Designing a nanobody against an SCP2 domain-containing protein

The surface this nanobody covers belongs to an SCP2 domain-containing protein from Chloroflexota. It takes in several strands, the end of a helix and the loops beside them, mixing acidic side chains, nonpolar patches and exposed backbone. The structures here are computed, and each effect on binding comes from a calculation, with no experiment behind it.

The target sequence, possibly one domain of the protein: MPTFETAEDMQDVLRAMAELIQADAALLQASKGKNLTISYEFPDLDVFFYTNFLDGSVEAGLDEWEDADIQLTMDSDIFDGMFTGRVNAAKAAMKGELAFSGNVASAMRLQGLMDDFKRLYLQAKG

The starting nanobody: DVQLQASGGGSVQAGGSLRLSCVASQNVSDKWLVGWYRQVPGSQRERVALILGDKSYYAGSVEGRFTISRDNAKNSIYLQMNNLKPEDSAVYYCRATFLYEYWGQGTQVTVSS

Folding the sequences together gives this model.
């Protein structure tokens, strides 16, 4: 059950989300004292996304980001489910629907940012 | 620590077939992201095929010709390469990821016209 029919459909939403992320006051505040890089790969559509927290700034975009602290791989439908609240990340990982690479401390920092990411993703979807 | 041992490379004429194997030193379950990548000298490593859960994904250039599979009982990942072309010549690397990323040492595939 595909949420996005084409790579461009997903990329349009992710571009909107990236703009919202980079301008969000709560995420900018959360970025202070934090260095955390997060990359996403969606192999069903061959789409990439990244969000980087660099001590007082937040950068996001659609380029493939190498050497991220956290690397996530999942179908685009799983991403939509996680960021709309339909899908629990831990359960998806246990089912093999989500692959995660990163240390525990980084994973906990991402978990702490999820409410803001979900809010902005819903806003980007319209 | 997981060690990946890649094998099955070699020289073949265009239109031929090869089967690559990658044996893991530890149990690699369905929760692991596994895949094959290839690299030509001077270029970035290219993703060829992945298995995530029950789904397989392929680069457009190999779709229909290559098949990735896994045998969890043998801790092995395979790449069946059919109808090989000279542009498929590269060093092929297997990859397995669960919390940490592990790479095989590579196996050379050479396809002559």
């Amino acid at each position: 059950m595909p949420t996005f029919e084409t790579a461009e459909d997903m990329q349009d939403v992710l571009r909107a989300m990236a703009e919202l992320i980079q301008a969000d006051a709560a995420l900018l505040q959360a970025s202070k004292g934090k260095n955390l890089t997060i990359s996403y790969e969606f192999p069903d559509l061959d789409v990439f996304f990244y969000t980087n927290f660099l001590d007082g700034s937040v950068e996001a975009g659609l380029d493939e980001w190498e050497d991220a602290d956290i690397q996530l791989t999942m179908d685009s439908d799983i991403f939509d489910g996680m960021f709309t609240g339909r899908v629990n990340a831990a359960k998806a990982a246990m089912k093999g629907e989500l692959a995660f690479s990163g240390n525990v401390a980084s994973a906990m920092r991402l978990q702490g940012l999820m409410d803001d990411f979900k809010r902005l993703y819903l806003q980007a979807k319209g | 620590d997981v060690q990946l041992q890649a094998s099955g490379g070699g020289s073949v004429q265009a239109g031929g077939s090869l089967r690559l194997s990658c044996v893991a030193s530890q149990n690699v379950s369905d929760k692991w992201l596994v895949g094959w990548y290839r690299q030509v000298p001077g270029s970035q490593r290219e993703r060829v095929a992945l298995i995530l859960g029950d789904k397989s994904y392929y680069a457009g250039s190999v779709e229909g010709r290559f098949t990735i599979s896994r045998d969890n009982a043998k801790n092995s990942i395979y790449l069946q390469m059919n109808n090989l072309k000279p542009e498929d010549s590269a060093v092929y690397y297997c990859r397995a990821t669960f919390l940490y990323e592990y790479w095989g040492q590579g196996t050379q595939v050479t396809v002559s016209s």

Numbering runs sequentially along each chain, with no antibody scheme. At the outset, the binder's CDR2 loop lays Leu50, Leu52, Gly53, Lys55 and Tyr57 against the target. CDR1 contributes Lys31 and Leu33, CDR3 contributes Leu99, and framework Arg47 forms salt bridges with target Glu41 and Asp46. All swaps are in the binder, and each variant is built on and compared with the working design, the best so far.

1. What does p.Lys31Gln/p.Tyr100Gln do, placing a glutamine in both CDR1 and CDR3? Result: the modelled interface improves, and this variant becomes the working design. Lys31 packs against target Met94, whereas Gln31 only brushes Ala93 and Met94. Binder position 100 grazes target Ser101 before and after. The contacts do not explain the gain, and neither swap can be credited alone.

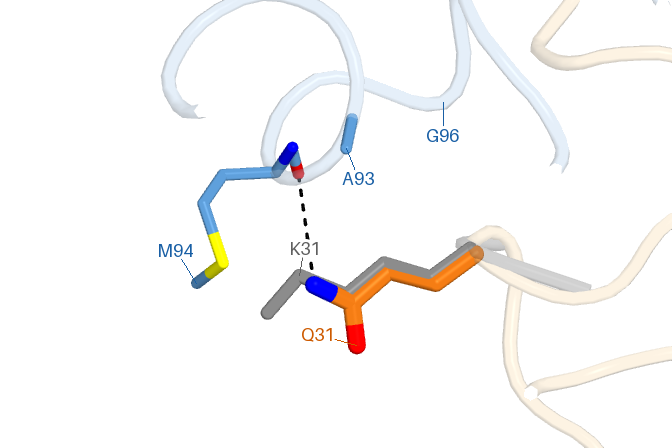
The p.Lys31Gln swap near target Ala93, Met94 and Gly96, with the old side chain in gray, the new one in orange and target residues in blue. Here and below, any dashes link polar atoms that lie close in one sampled model; the text follows the consensus of the predictions, so the two can differ.

2. How does p.Tyr57Ile/p.Phe98Asp fare, replacing aromatic rings in CDR2 and CDR3? Result: the modelled interface deteriorates sharply. Tyr57 packs against target Pro43 and Asp44 and hydrogen-bonds to Asp75, while Phe98 just reaches target Phe100. The variant cannot be placed reliably, so its contacts are unknown. Isoleucine has neither a flat ring nor a hydroxyl, a plausible cause, though Asp98 may contribute.

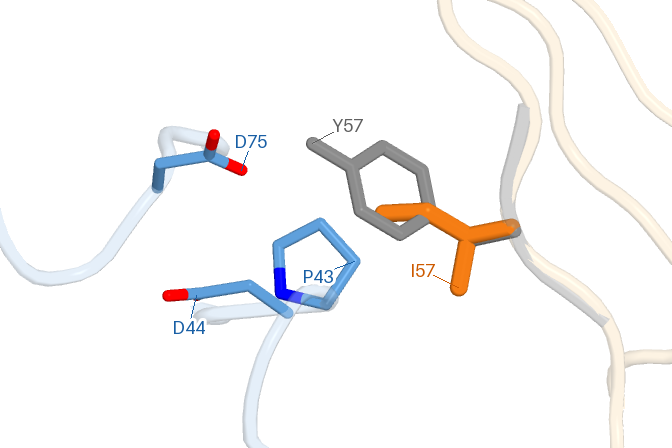
The p.Tyr57Ile swap, laid onto the earlier design's pose, with target Pro43, Asp44 and Asp75.

3. What follows when p.Asp30Ser/p.Gln100Asp takes an acid out of CDR1 and puts one into CDR3? Result: the modelled interface holds about level, and the working design stays. Ser30 gives up a faint contact with target Gly96, and Asp100 skims target Ser101 as glutamine does. Binder Leu99 adds a backbone hydrogen bond to Ser101, with no evident net benefit.

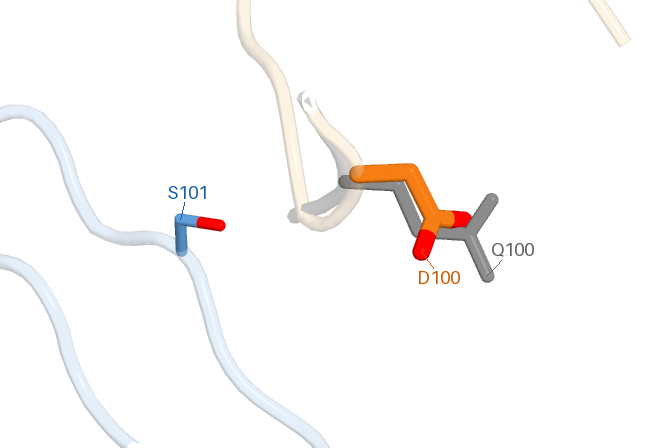
The p.Gln100Asp swap beside target Ser101.

4. What is the effect of p.Thr97His, a single swap in CDR3? Result: the modelled interface deteriorates. Thr97 lightly touches target Phe100 and Ser101. His97 packs against both and hydrogen-bonds to Ser101, including its backbone. These added contacts do not account for the loss. Perhaps fitting a bulky polar ring against this strand costs more than its bonds return.

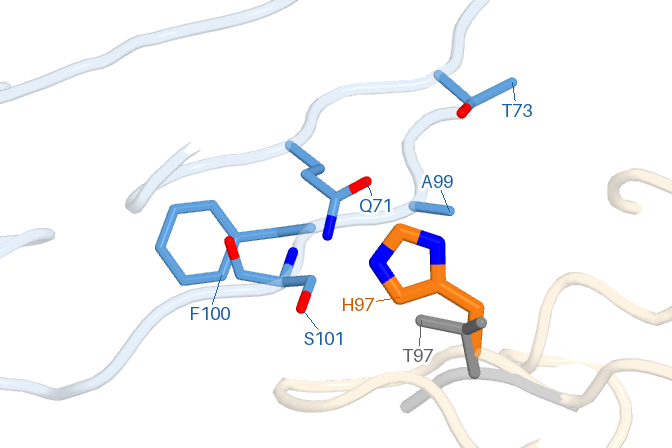
The p.Thr97His swap among target Gln71, Thr73, Ala99, Phe100 and Ser101.

5. Where does p.Gly53Ala/p.Arg95Glu lead, with a methyl group added in CDR2 and a charge reversed in CDR3? Result: the variant's modelled interface deteriorates. Ala53 keeps the backbone-to-backbone hydrogen bond to target Gly96, but Glu95 loses arginine's marginal contact with target Gln71. Elsewhere, binder Gln31 packs against Met94 and binder Glu101 hydrogen-bonds to Gln71. With so little lost, the contacts leave the decline unexplained.

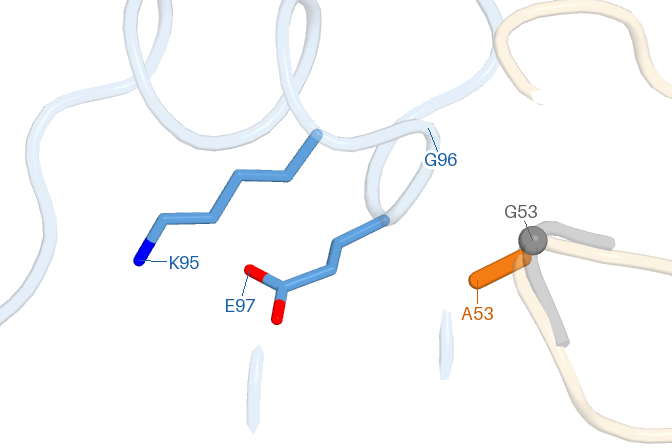
The p.Gly53Ala swap beside target Lys95, Gly96 and Glu97.

6. How does the design respond to p.Tyr57Lys/p.Arg95Ile, in CDR2 and CDR3? Result: a steep deterioration of the modelled interface. No dependable pose emerges to compare with Tyr57's hold on target Pro43, Asp44 and Asp75, or Arg95's touch on Gln71. Lysine might seem suited to such acidic surroundings, but a flexible chain probably cannot replace the ring's packing. Ile95 may share the blame.

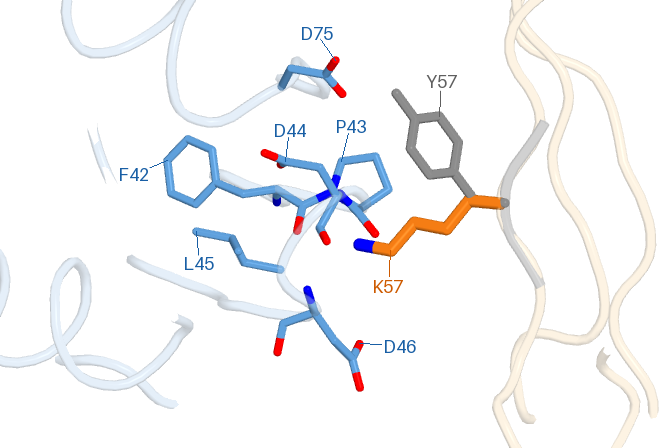
The p.Tyr57Lys swap, laid onto the earlier design's pose, with target Pro43, Asp44, Asp46 and Asp75.

7. What about p.Gly53Ala/p.Arg95Leu, which pairs the CDR2 alanine with a nonpolar residue in CDR3? Result: the modelled interface deteriorates greatly. Ala53 retains the backbone bond to target Gly96 and now packs against Glu97. Leu95 has no lasting target contact, and binder Glu101 again bonds to Gln71. Only position 95 differs from variant 5, so leucine appears less suitable there than glutamate, at least alongside Ala53.

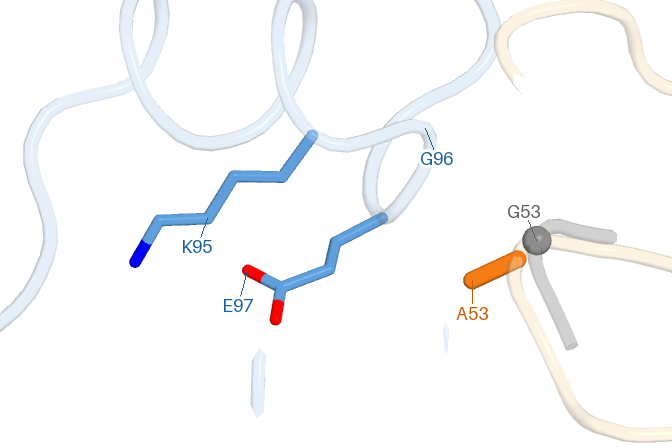
The p.Gly53Ala swap with target Lys95, Gly96 and Glu97.

8. What happens when p.Leu33Phe enlarges a nonpolar side chain in CDR1? Result: this one swap makes the modelled interface deteriorate severely. Leu33 rests against both Thr73 and Ala99 of the target, while Phe33 keeps only Ala99. The likely reason is shape: branched leucine fits across the two strand residues in a way that a larger, rigid ring cannot.

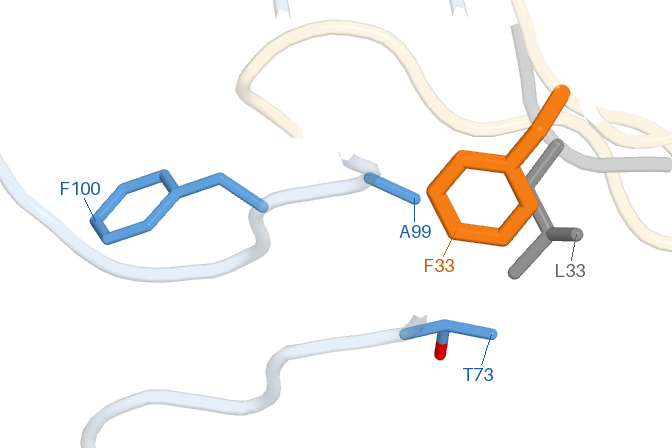
The p.Leu33Phe swap facing target Thr73, Ala99 and Phe100.

9. How does p.Gly53Gln/p.Gln100Asn perform, with amide side chains in CDR2 and CDR3? Result: the modelled interface deteriorates. Gln53 packs against target Gly96 and hydrogen-bonds to the backbone of target Lys95, but glycine's backbone bond to Gly96 is gone. Asn100 still grazes target Ser101, and binder Gln44 picks up packing with Glu66. The lost backbone pairing is a reasonable suspect, though the swaps are not separated.

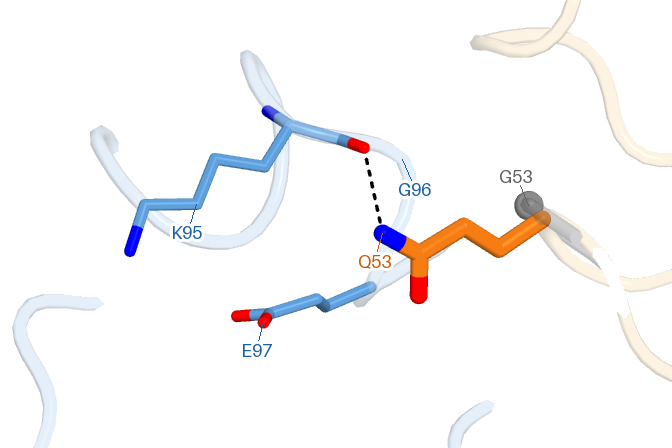
The p.Gly53Gln swap next to target Lys95, Gly96 and Glu97.

10. What comes of p.Tyr57Phe/p.Phe98Asn, which removes a hydroxyl from CDR2 and a ring from CDR3? Result: there is a deterioration in the modelled interface. Phe57 preserves the packing against target Pro43 and Asp44 but cannot hydrogen-bond to Asp75. Asn98 touches target Phe100 as lightly as phenylalanine does. The pattern suggests that the hydroxyl is useful, although Asn98 could also be responsible.

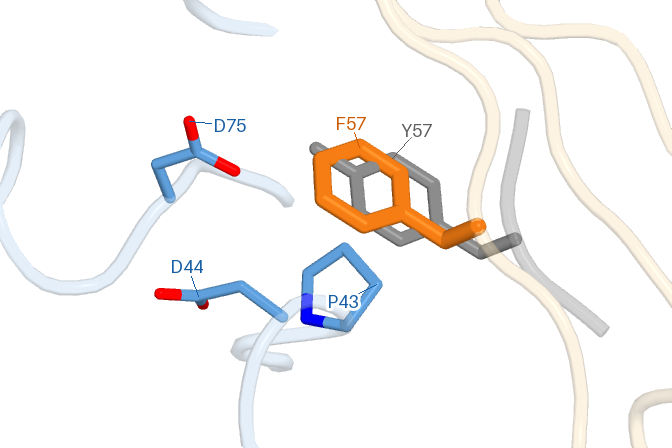
The p.Tyr57Phe swap against target Pro43, Asp44 and Asp75.

11. How do the two larger CDR2 side chains of p.Lys55Arg/p.Tyr57Trp fare? Result: together they make the modelled interface deteriorate. Arg55 keeps the salt bridge to target Asp75, Trp57 keeps tyrosine's contacts, and both add packing against Asp75. However, binder Leu52 leaves target Thr73 and Met74 for Gly96, Leu98 and Ala99, and Gly53 loses its backbone bond to Gly96. The extra bulk seems to displace the neighboring part of CDR2.

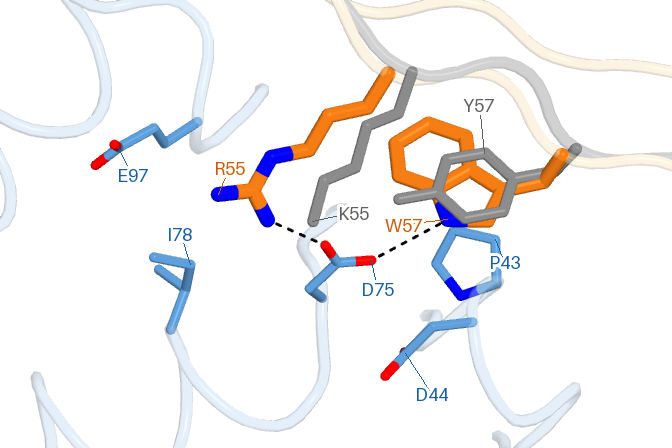
The p.Lys55Arg/p.Tyr57Trp swaps near target Pro43, Asp44, Asp75, Ile78 and Glu97.

12. What does p.Gln31Ser/p.Phe98Asn bring, with smaller polar residues in CDR1 and CDR3? Result: the modelled interface deteriorates. Gln31 brushes target Ala93 and Met94, and Phe98 brushes target Phe100, but neither replacement stays in contact. Even light contacts may count, or Phe98 may help shape its own loop. Asn98 also occurs in variant 10, so it could underlie both declines.

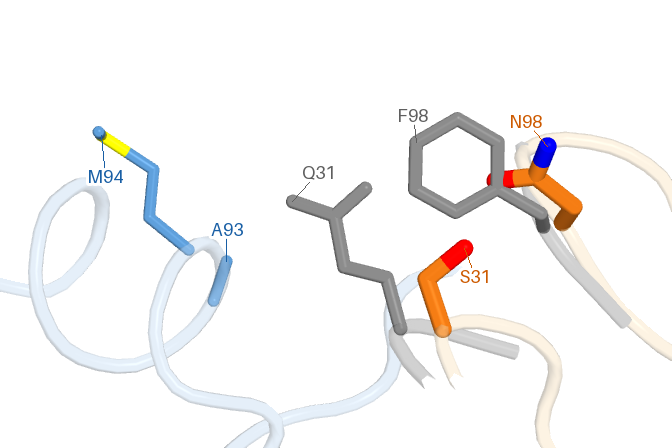
The p.Gln31Ser/p.Phe98Asn variant, shown with target Ala93 and Met94.

13. What happens when p.Asp30Phe/p.Gly53Tyr adds aromatic rings to CDR1 and CDR2? Result: with this pair, the modelled interface deteriorates. Phe30 finds no stable partner, losing aspartate's faint touch on target Gly96. Tyr53 packs against Gly96 at the expense of the backbone hydrogen bond, while binder Thr97 gains packing with Ser101. As in variant 9, a large side chain at 53 may keep the backbones apart.

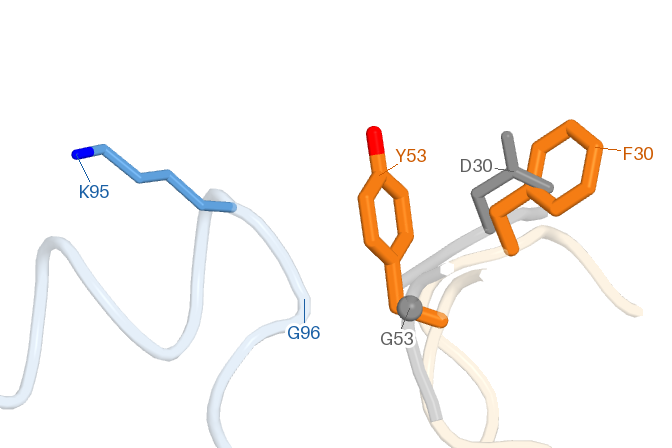
The p.Asp30Phe/p.Gly53Tyr swaps near target Lys95 and Gly96.

14. How does p.Phe98Arg/p.Gln100Arg work out, with two positive charges added to CDR3? Result: the modelled interface deteriorates. Like the residues they replace, Arg98 only skims target Phe100 and Arg100 only skims target Ser101. The unchanged contacts offer no explanation, though neither charge finds an acidic partner on the target.

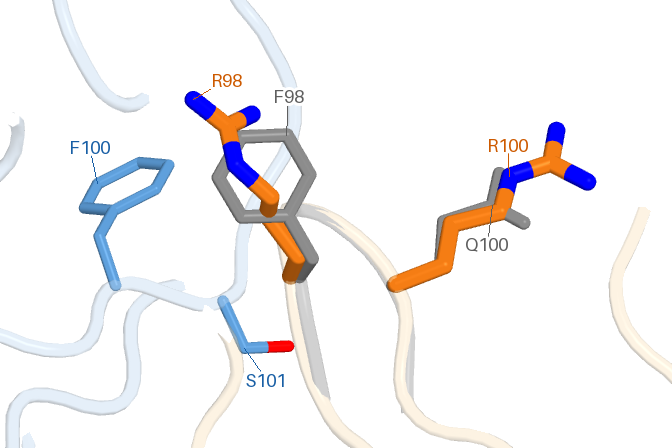
The p.Phe98Arg/p.Gln100Arg swaps beside target Phe100 and Ser101.

15. What is the outcome of p.Leu52Thr/p.Leu99Met, which replaces leucines in CDR2 and CDR3? Result: the modelled interface deteriorates by a wide margin. Leu52 packs against target Thr73, Met74 and Glu97, whereas the shorter, more polar Thr52 merely grazes Gly96. Met99 preserves leucine's packing against target Phe100 and its backbone bonds to Phe100 and Gly102. The lost packing at 52 is therefore the likelier cause.

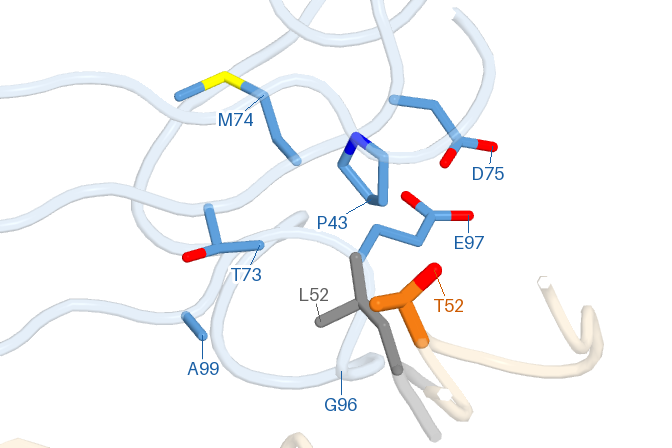
The p.Leu52Thr swap among target Thr73, Met74, Gly96 and Glu97.

16. What does the single CDR1 swap p.Asp30Leu do? Result: the modelled interface improves, and the working design now carries Leu30. Where aspartate hardly reaches target Gly96, leucine packs against target Lys95 at the helix end. Lysine's long hydrocarbon stem can partner a nonpolar side chain. Fit probably matters too, since neither Ser30 nor Phe30 makes this contact in the earlier variants.

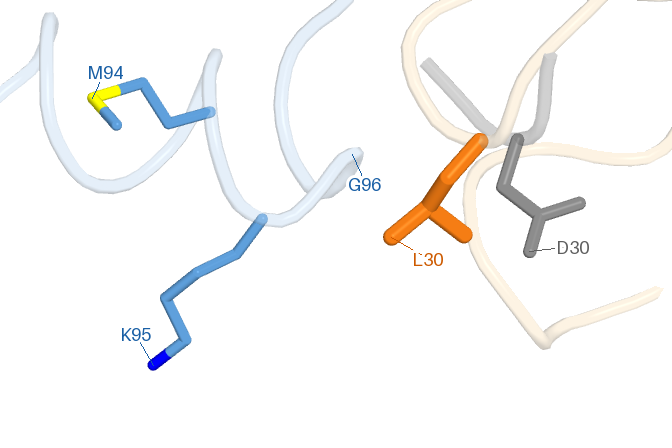
The p.Asp30Leu swap near target Met94, Lys95 and Gly96.

17. How does p.Thr97Val/p.Leu99Gly fare, removing a hydroxyl and a whole side chain from CDR3? Result: the modelled interface improves, and both swaps are kept. Val97 packs against target Ser101, which threonine only brushes. Gly99 gives up leucine's packing against target Phe100 and a backbone bond to Ser101, yet retains the backbone bonds to Phe100 and Gly102. Binder Glu101 gains a hydrogen bond to Gln71. Compact side chains may let CDR3 settle against the strand, but neither swap is tested alone.

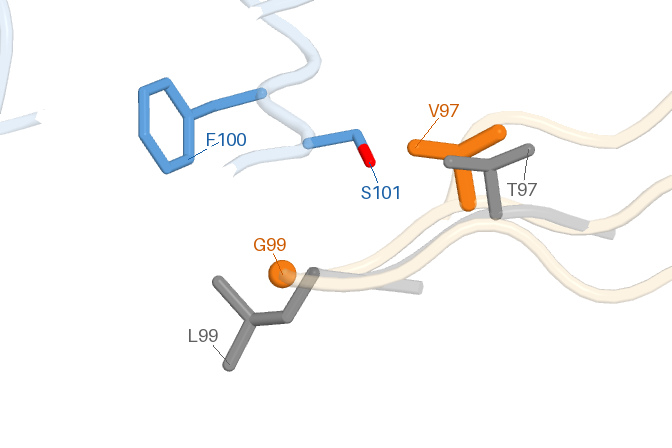
The p.Thr97Val/p.Leu99Gly swaps along target Phe100 and Ser101.

Variant 17 is the best design overall, carrying p.Asp30Leu/p.Lys31Gln/p.Thr97Val/p.Leu99Gly/p.Tyr100Gln relative to the start. Its modelled interface is greatly improved and confidently predicted. In it, Gln31 packs against target Met94 and hydrogen-bonds to that residue's backbone.

The final nanobody: DVQLQASGGGSVQAGGSLRLSCVASQNVSLQWLVGWYRQVPGSQRERVALILGDKSYYAGSVEGRFTISRDNAKNSIYLQMNNLKPEDSAVYYCRAVFGQEYWGQGTQVTVSS

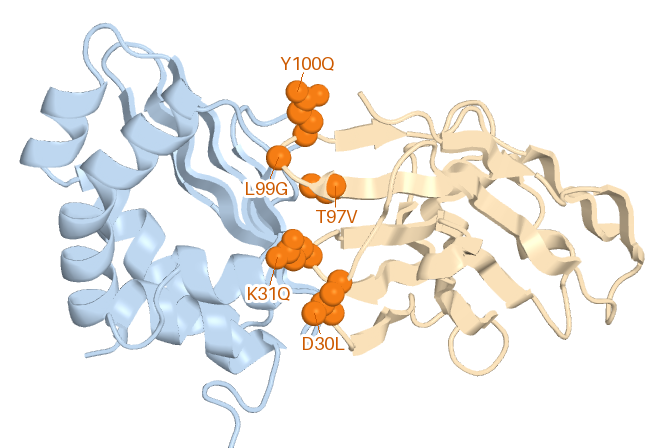
The whole final complex, with the target in pale blue, the binder in pale orange and side chains that differ from the start as orange spheres.

What does this target want from a binder? The predictions favor well-fitted leucines: binder Leu33 against target Thr73 and Ala99, Leu52 against Thr73, Met74 and Glu97, and Leu30 against Lys95. At the acidic patch they favor Tyr57, with its ring on Pro43 and Asp44 and its hydroxyl on Asp75, beside the salt bridge from Lys55. Arg47 and Leu50 also hold this region, though neither is varied.

The favored design also pairs backbone with backbone, binder Gly53 with target Gly96 and binder Gly99 with target Phe100 and Gly102. A leucine side chain at 99 appears dispensable, at least with compact, nonpolar valine at 97. Glutamine suits position 31, beside target Met94.

The clearest things to avoid in these models are phenylalanine at binder position 33 and histidine at 97. On the weaker evidence of paired swaps, the predictions also discourage adding a side chain at 53, shortening Leu52, enlarging 55 and 57 together, and replacing Tyr57, Arg95 or Phe98. Extra contacts alone do not ensure a better modelled interface, and whether any of these designs really binds remains unknown.